Side-chain edits to a nanobody against a molluscan FHA domain-containing protein

The binder covers a surface of strands, loops and adjoining helical residues on an FHA domain-containing protein from Mollusca, where hydrophobic and aromatic side chains lie among charged ones. The target sequence, possibly one domain of that protein, is: MLFMGREECDIVVKSQTVDKRHAVITFDHYLDKFKIKDLSTVNGTYVNDARIHDQEYVALDHMDSLRLGYDILFEIIHTIQEWMS

The starting binder is a 118-residue nanobody: QVQLVESGGGLVQPGGSLRLSCAASGFTFSKSQMNWYRQVPGQGLEWVTSISSRGATLYADSVKGRFTVSRDNPKSTVSLQMNSLKPEDTGVYYCMAYEIGRVIEAHWGQGTQVTVSS

Computed backbone of the complex, before any changes:
């Protein structure tokens, strides 16, 4: 389980558009997929330009884009794998 | 020190082409996501395109099919080929880098002006 946010997180995103604790990423071993959950943030979490519901896990696919506030990360699966290593 | 220097902007007629370049230094370019943003007069900053460290690309709908982003890791450069330019493409184009890691911070270039006008 990886926390993402502006400060004191496993992945620190230095952006004023990102909440201190913004999102959490986990791996679902049954589905063999990464999932992301928004932590009820001000500016939201977006998967493929669609705002996800807060406190609800959304599965991530190979070529998905992730946006925390206004900070876009593309090809998110490979990025998560580098964070987990 | 991180530096991003854009070049290649200018004045072009509608339907024309320009190629922008961004020279990078001061970070591990091969492990970065590179991005192009633009500041359009009277509007906010708009995301244009991104290219991952692995070379996969993503485009805004407004430029898809007309713009092509590419990177040259040995030369630490990212390029934006802009074809079929329209007046609404006018703006200041910024290169931006995310170095992929446990701490992500945006590094911005100074911008280059693109003007599409008859």
């Amino acid at each position: 389980m990886l926390f993402m946010g502006r400060e004191e997180c496993d992945i620190v995103v230095k952006s004023q558009t990102v909440d201190k604790r913004h999102a959490v990423i986990t791996f679902d071993h049954y589905l063999d997929k990464f999932k992301i959950k928004d932590l009820s943030t001000v500016n939201g979490t977006y998967v493929n330009d669609a705002r996800i519901h807060d406190q609800e896990y959304v599965a991530l696919d190979h070529m998905d884009s992730l946006r925390l506030g206004y900070d876009i990360l593309f090809e998110i699966i490979h990025t998560i794998q580098e964070w987990m290593s | 020190q991180v530096q991003l220097v854009e070049s290649g902007g200018g004045l072009v007629q509608p339907g024309g082409s320009l190629r922008l370049s961004c020279a990078a230094s001061g970070f591990t370019f091969s492990k970065s996501q590179m991005n192009w943003y633009r500041q359009v007069p009277g509007q906010g900053l708009e995301w244009v395109t991104s290219i991952s460290s692995r070379g996969a690309t993503l485009y805004a709908d407004s430029v898809k099919g007309r713009f092509t982003v590419s990177r040259d890791n040995p030369k630490s450069t990212v390029s934006l080929q802009m074809n079929s330019l329209k007046p609404e493409d006018t703006g200041v184009y910024y290169c931006m880098a995310y170095e992929i890691g446990r701490v992500i911070e945006a590094h911005w270039g100074q911008g280059t002006q693109v003007t599409v006008s008859s």

Numbering runs sequentially along each chain and follows no antibody scheme. All structures and changes in binding described here come from computation, and none has been measured. Each candidate is compared with the working design, the best so far, which is initially the starting nanobody.

The first candidate carries R54K in CDR2, where the arginine rests against target E75 and H78. Predicted affinity is lower. The lysine only grazes those residues, although binder S53 gains a hydrogen bond to E75. Since the positive charge is preserved, lost packing is the likelier cause.

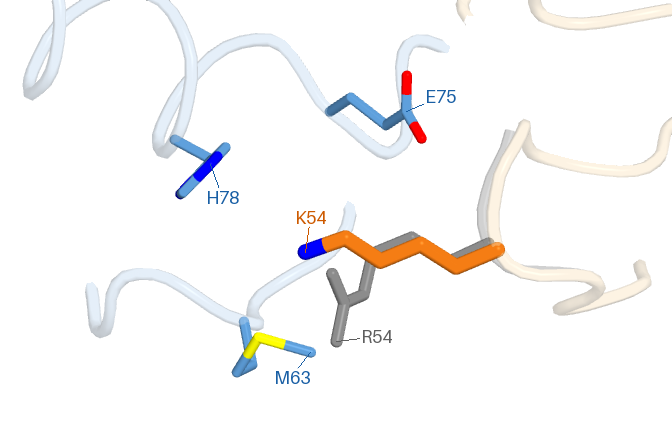
R54K near target E75 and H78, with the old binder laid onto the new pose, the old side chain gray, the new one orange and target residues blue. Here and below, any dashes link polar atoms that lie close in one sampled model; the text goes by what most predictions agree on, which may be fewer bonds.

I100T and R102P change CDR3 together. Binder I100 contacts target T79, while R102 lies against target W83 and forms a backbone hydrogen bond with V12. The calculation disfavors the pair. Proline keeps the backbone bond but leaves W83, threonine loses T79, and packing on target F74 and D71 thins elsewhere. Either edit could be responsible.

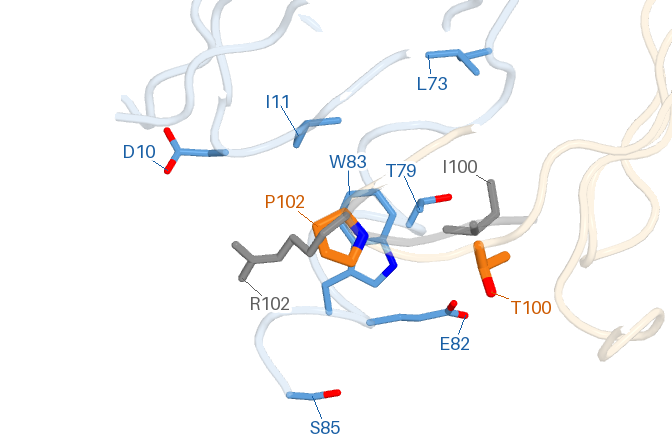
I100T and R102P with target I11, T79 and W83.

R102Q alone replaces the arginine that touches target W83 and V12. It too is disfavored. Glutamine retains the backbone bond and loses the W83 contact, suggesting that arginine's long, flat-ended side chain contributes by lying against the tryptophan.

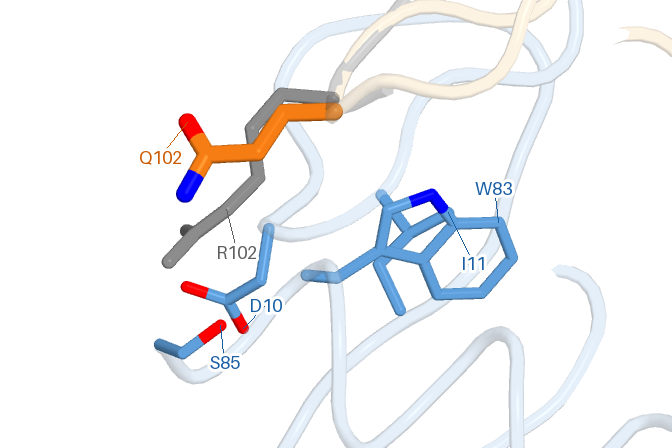
R102Q with target D10, I11 and W83.

R54Q puts a neutral amide in place of the arginine beside target E75 and H78, and predicted affinity falls. A backbone hydrogen bond to E75 replaces the packing on both residues. Binder S53 also bonds to E75, and S50 takes over from A56 against target F74. The added hydrogen bonds apparently do not repay the lost packing.

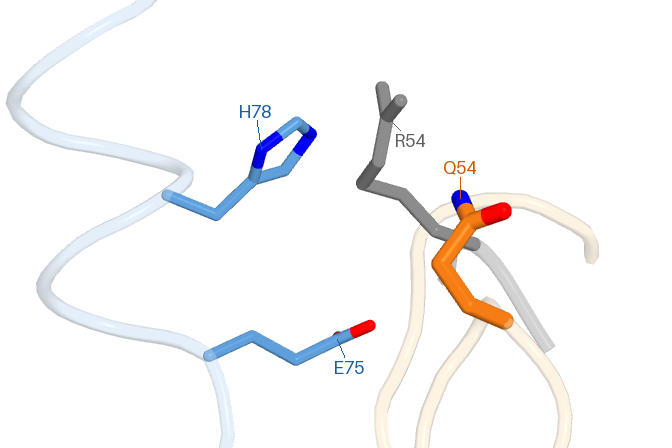
R54Q beside target E75 and H78.

G101F adds a ring at a CDR3 glycine that only skims target I11 and W83. The candidate has lower predicted affinity. Phenylalanine scarcely reaches W83, so it may sacrifice glycine's backbone freedom without burying useful surface.

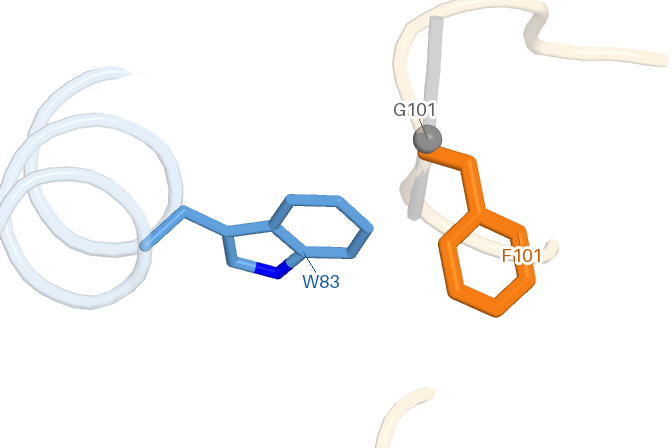
G101F with target W83.

In V103Q, the edited CDR3 valine sits against target V12 and K14. The calculation disfavors the change. Glutamine still touches V12 and hydrogen-bonds to K14, while binder R54 gains a bond to target H78. These contacts do not explain the result.

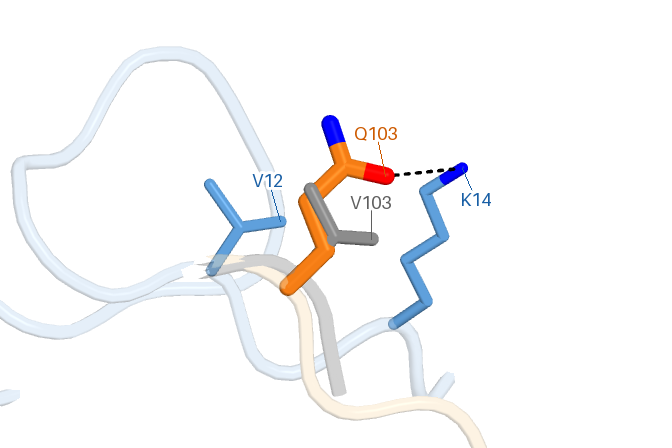
V103Q with target V12 and K14.

L58Y and I104Y are made together on the still unchanged starting nanobody. L58 in CDR2 touches target F74, and I104 in CDR3 contacts target V13 and L73 while pairing its backbone with V12 and K14. Predicted affinity is higher, and both edits enter the working design.

Y104 keeps the isoleucine's contacts and extends to target I11 and I76. Y58 stays on F74, reaches target M63 and hydrogen-bonds to E75. Binder W47 and S50 also meet F74 as A56 leaves it. The larger rings plausibly cover more hydrophobic surface, but neither edit can be credited alone.

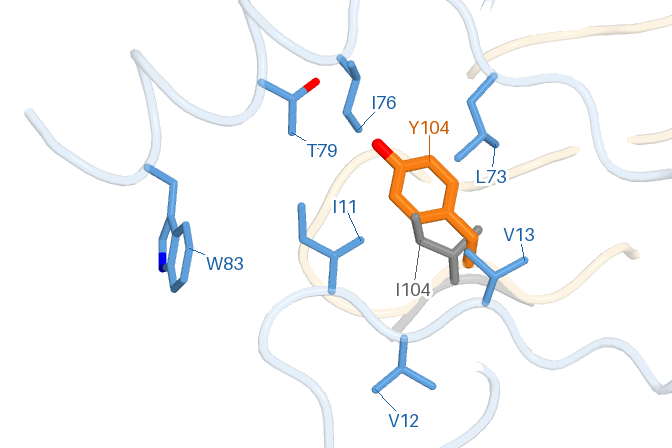
I104Y among target I11, V13, L73 and I76.

R54K is tried on this new background, where the arginine contacts target H78. Again it is disfavored by the calculation. Lysine trades H78 for a salt bridge with target E82, and binder Y58 loses target M63. The charge pair seems to be worth less than the packing it replaces.

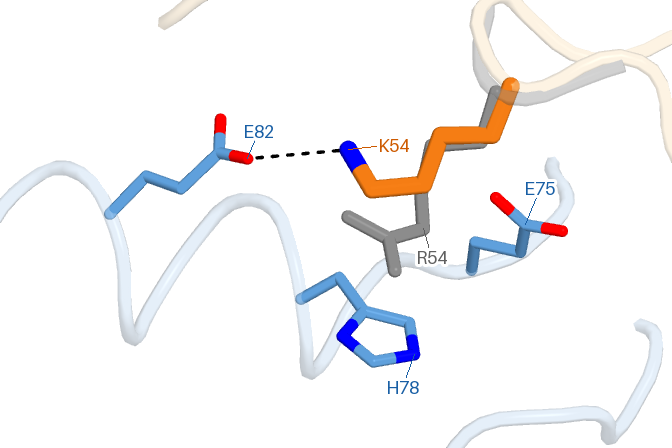
R54K with target E75, H78 and E82.

The next candidate combines Y98P and Y104G in CDR3. Y98 hydrogen-bonds to target D71 and rests on L73, while Y104 covers target I11, V13, L73 and I76. Predicted affinity is far lower. No reliable model of the complex emerges, so new contacts cannot be assigned. Removing both rings probably strips away much of the hydrophobic contact, and proline may also distort the backbone.

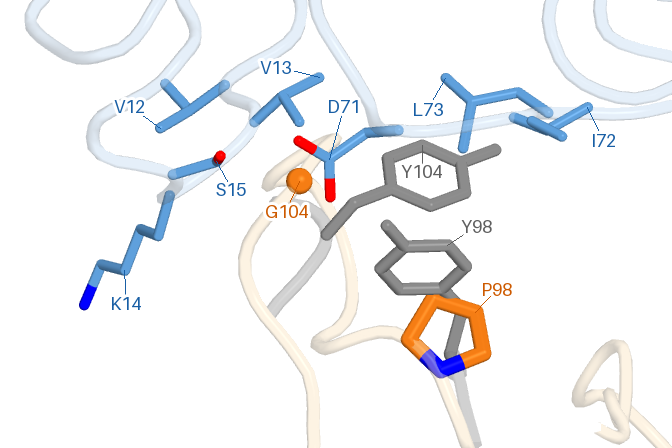
Y98P and Y104G laid onto the earlier design's pose, with target V13, D71 and L73.

S50Y enlarges a CDR2 serine that touches target F74. The calculation strongly disfavors it and cannot place the binder with confidence. A likely explanation is that the space beside F74 is too tight for a ring.

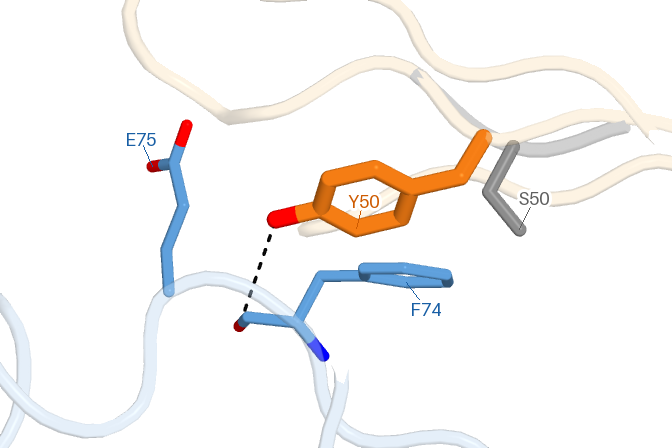
S50Y with target F74 and E75.

R54L exchanges the arginine on target H78 for a branched hydrophobic residue. Predicted affinity is essentially unchanged, and the working design keeps arginine. Leucine lies against both E75 and H78, which suggests that the position can do without a charge if packing is maintained.

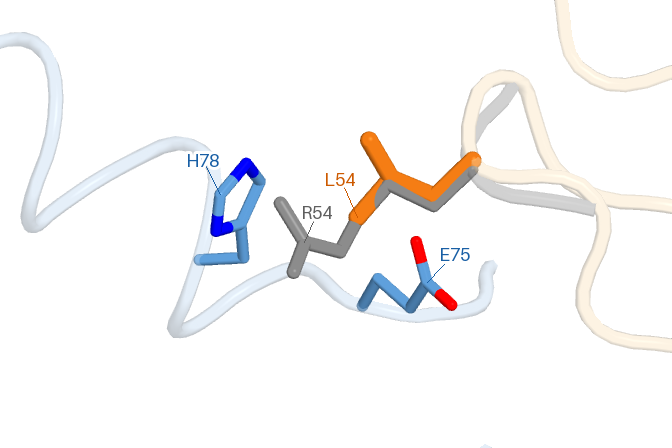
R54L beside target E75 and H78.

E105D shortens the acidic CDR3 residue that contacts target K14. The result is lower predicted affinity. Aspartate still touches K14, so the contacts offer no clear cause, although a shorter reach may place the charge less well.

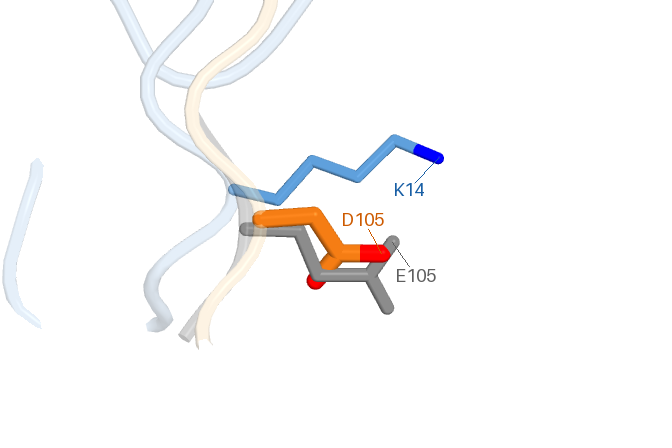
E105D with target K14.

Q33W is paired with R54K. Q33 in CDR1 hydrogen-bonds to the backbone of target I72 and F74 and also leans on F74, while R54 touches target H78. This candidate is strongly disfavored. Tryptophan contacts target L73, F74 and E75 but makes neither hydrogen bond, and lysine hardly reaches H78. Binder W47 and S50 lose F74 and Y58 loses M63, although R102 gains a bond to the backbone of target W83. The bulky indole may disrupt a close polar fit, but R54K is unfavorable by itself and Q33W is not tested alone.

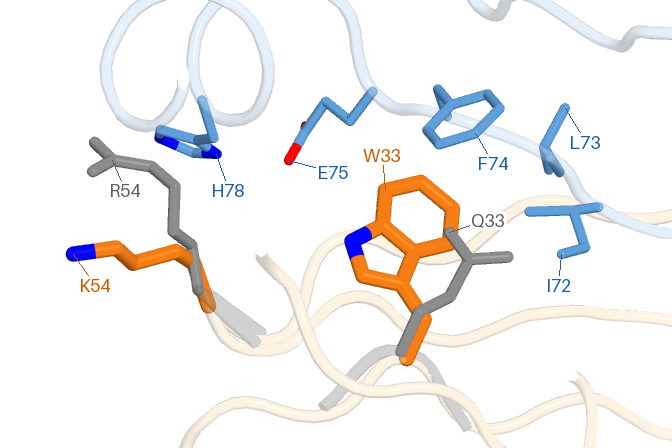
Q33W and R54K with target I72, F74, E75 and H78.

S52T adds a methyl group to a CDR2 serine that touches and hydrogen-bonds to target E75. The calculation favors it, and it joins the working design. Threonine keeps both interactions and also reaches target F74. That added packing may outweigh the losses elsewhere, as binder Q33 stops leaning on F74 and Y58 gives up its M63 contact and E75 bond.

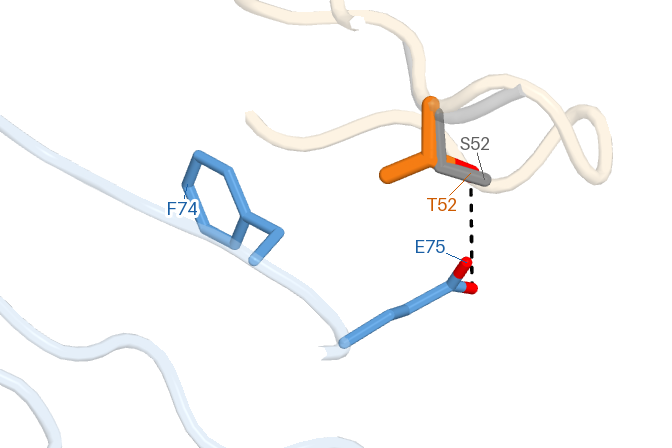
S52T beside target F74 and E75.

Y58I replaces the CDR2 tyrosine now resting on target F74. Predicted affinity drops. Isoleucine still meets F74 and binder S53 gains a bond to target E75, but a salt bridge between binder E105 and target K14 is lost. The ring may help seat the binder as a whole, since the local contacts alone do not account for the drop.

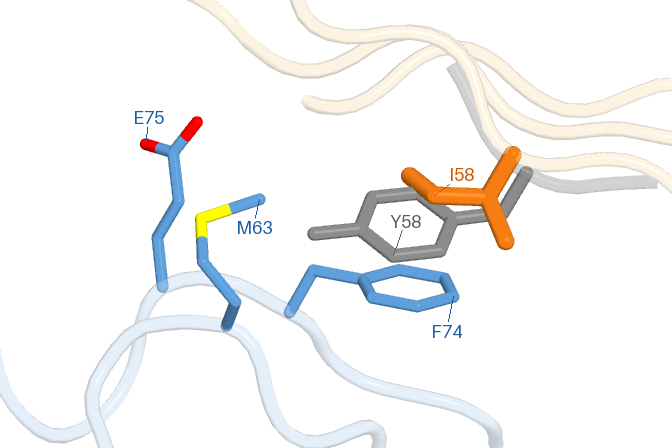
Y58I with target M63, F74 and E75.

R54Y introduces an aromatic ring where the arginine currently touches target E75 and H78. Predicted affinity is higher, and the edit is carried forward. Tyrosine keeps both contacts, binder S53 bonds to E75 through backbone and side chain, and Y58 bonds to the backbone of target M63. Meanwhile, T52 loses its F74 contact and E75 bond, and Y98 packs less against target D71. A broad, rigid ring plausibly suits this surface, consistent with leucine being tolerated and with lysine and glutamine, which lose the packing, being disfavored.

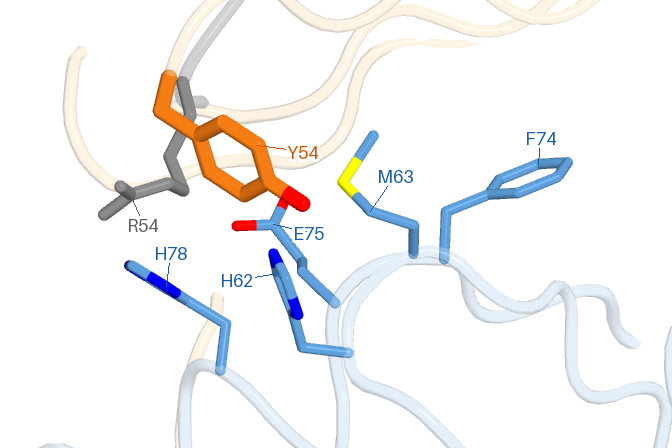
R54Y with target M63, E75 and H78.

S50K places a long, charged side chain at the serine adjoining target F74. Predicted affinity is much lower, and the binding geometry is left uncertain. As with tyrosine here, crowding is the probable cause, perhaps compounded by burying a charge.

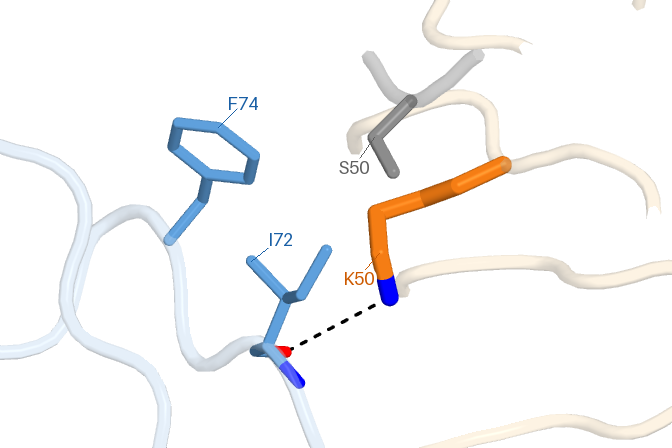
S50K with target I72 and F74.

Y98R alters the CDR3 tyrosine that hydrogen-bonds to target D71 and lies on L73. It is heavily disfavored, and the calculation yields no dependable complex. Arginine could in principle pair with D71, so the result suggests that the shape and packing of the ring matter more than a complementary charge.

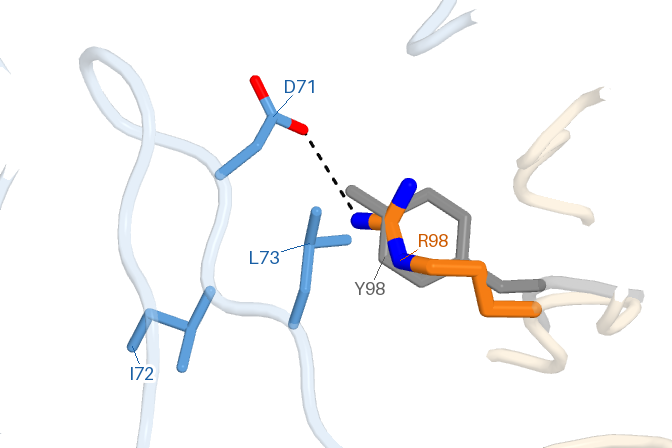
Y98R with target D71, I72 and L73.

The best design overall carries S52T, R54Y, L58Y and I104Y. Its predicted affinity is far higher than that of the starting nanobody, and its interface is modelled with confidence. Its sequence is: QVQLVESGGGLVQPGGSLRLSCAASGFTFSKSQMNWYRQVPGQGLEWVTSITSYGATYYADSVKGRFTVSRDNPKSTVSLQMNSLKPEDTGVYYCMAYEIGRVYEAHWGQGTQVTVSS

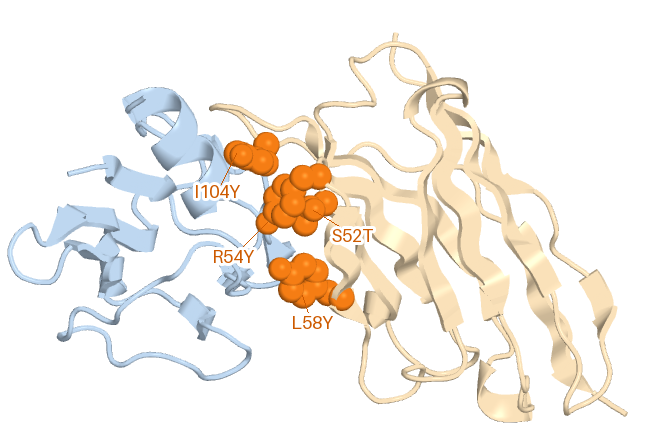
The whole final complex, with the target pale blue, the binder pale orange and side chains that differ from the start as orange spheres.

The predictions favor a binder whose CDR3 pairs, through the backbone at positions 102 and 104, with target V12 and K14. The preferred design covers target I11, V13, L73 and I76 with tyrosine at 104 and uses tyrosine at 98 to reach D71 and L73. It keeps glycine at 101, arginine at 102 against target W83, and valine at 103 and glutamate at 105 beside K14. Around target F74, E75 and H78, the favored arrangement has glutamine at 33 bonding to the target backbone, framework W47 on I72 and F74, a small residue at 50, threonine at 52, and tyrosines at 54 and 58.

The calculations argue against large side chains at binder position 50, and probably at 33, and against removing the interface tyrosines. They also disfavor trading packing at 54 for a hydrogen bond or salt bridge. Added bulk appears to help where it lies against the target and leaves the existing bonds to the target backbone intact.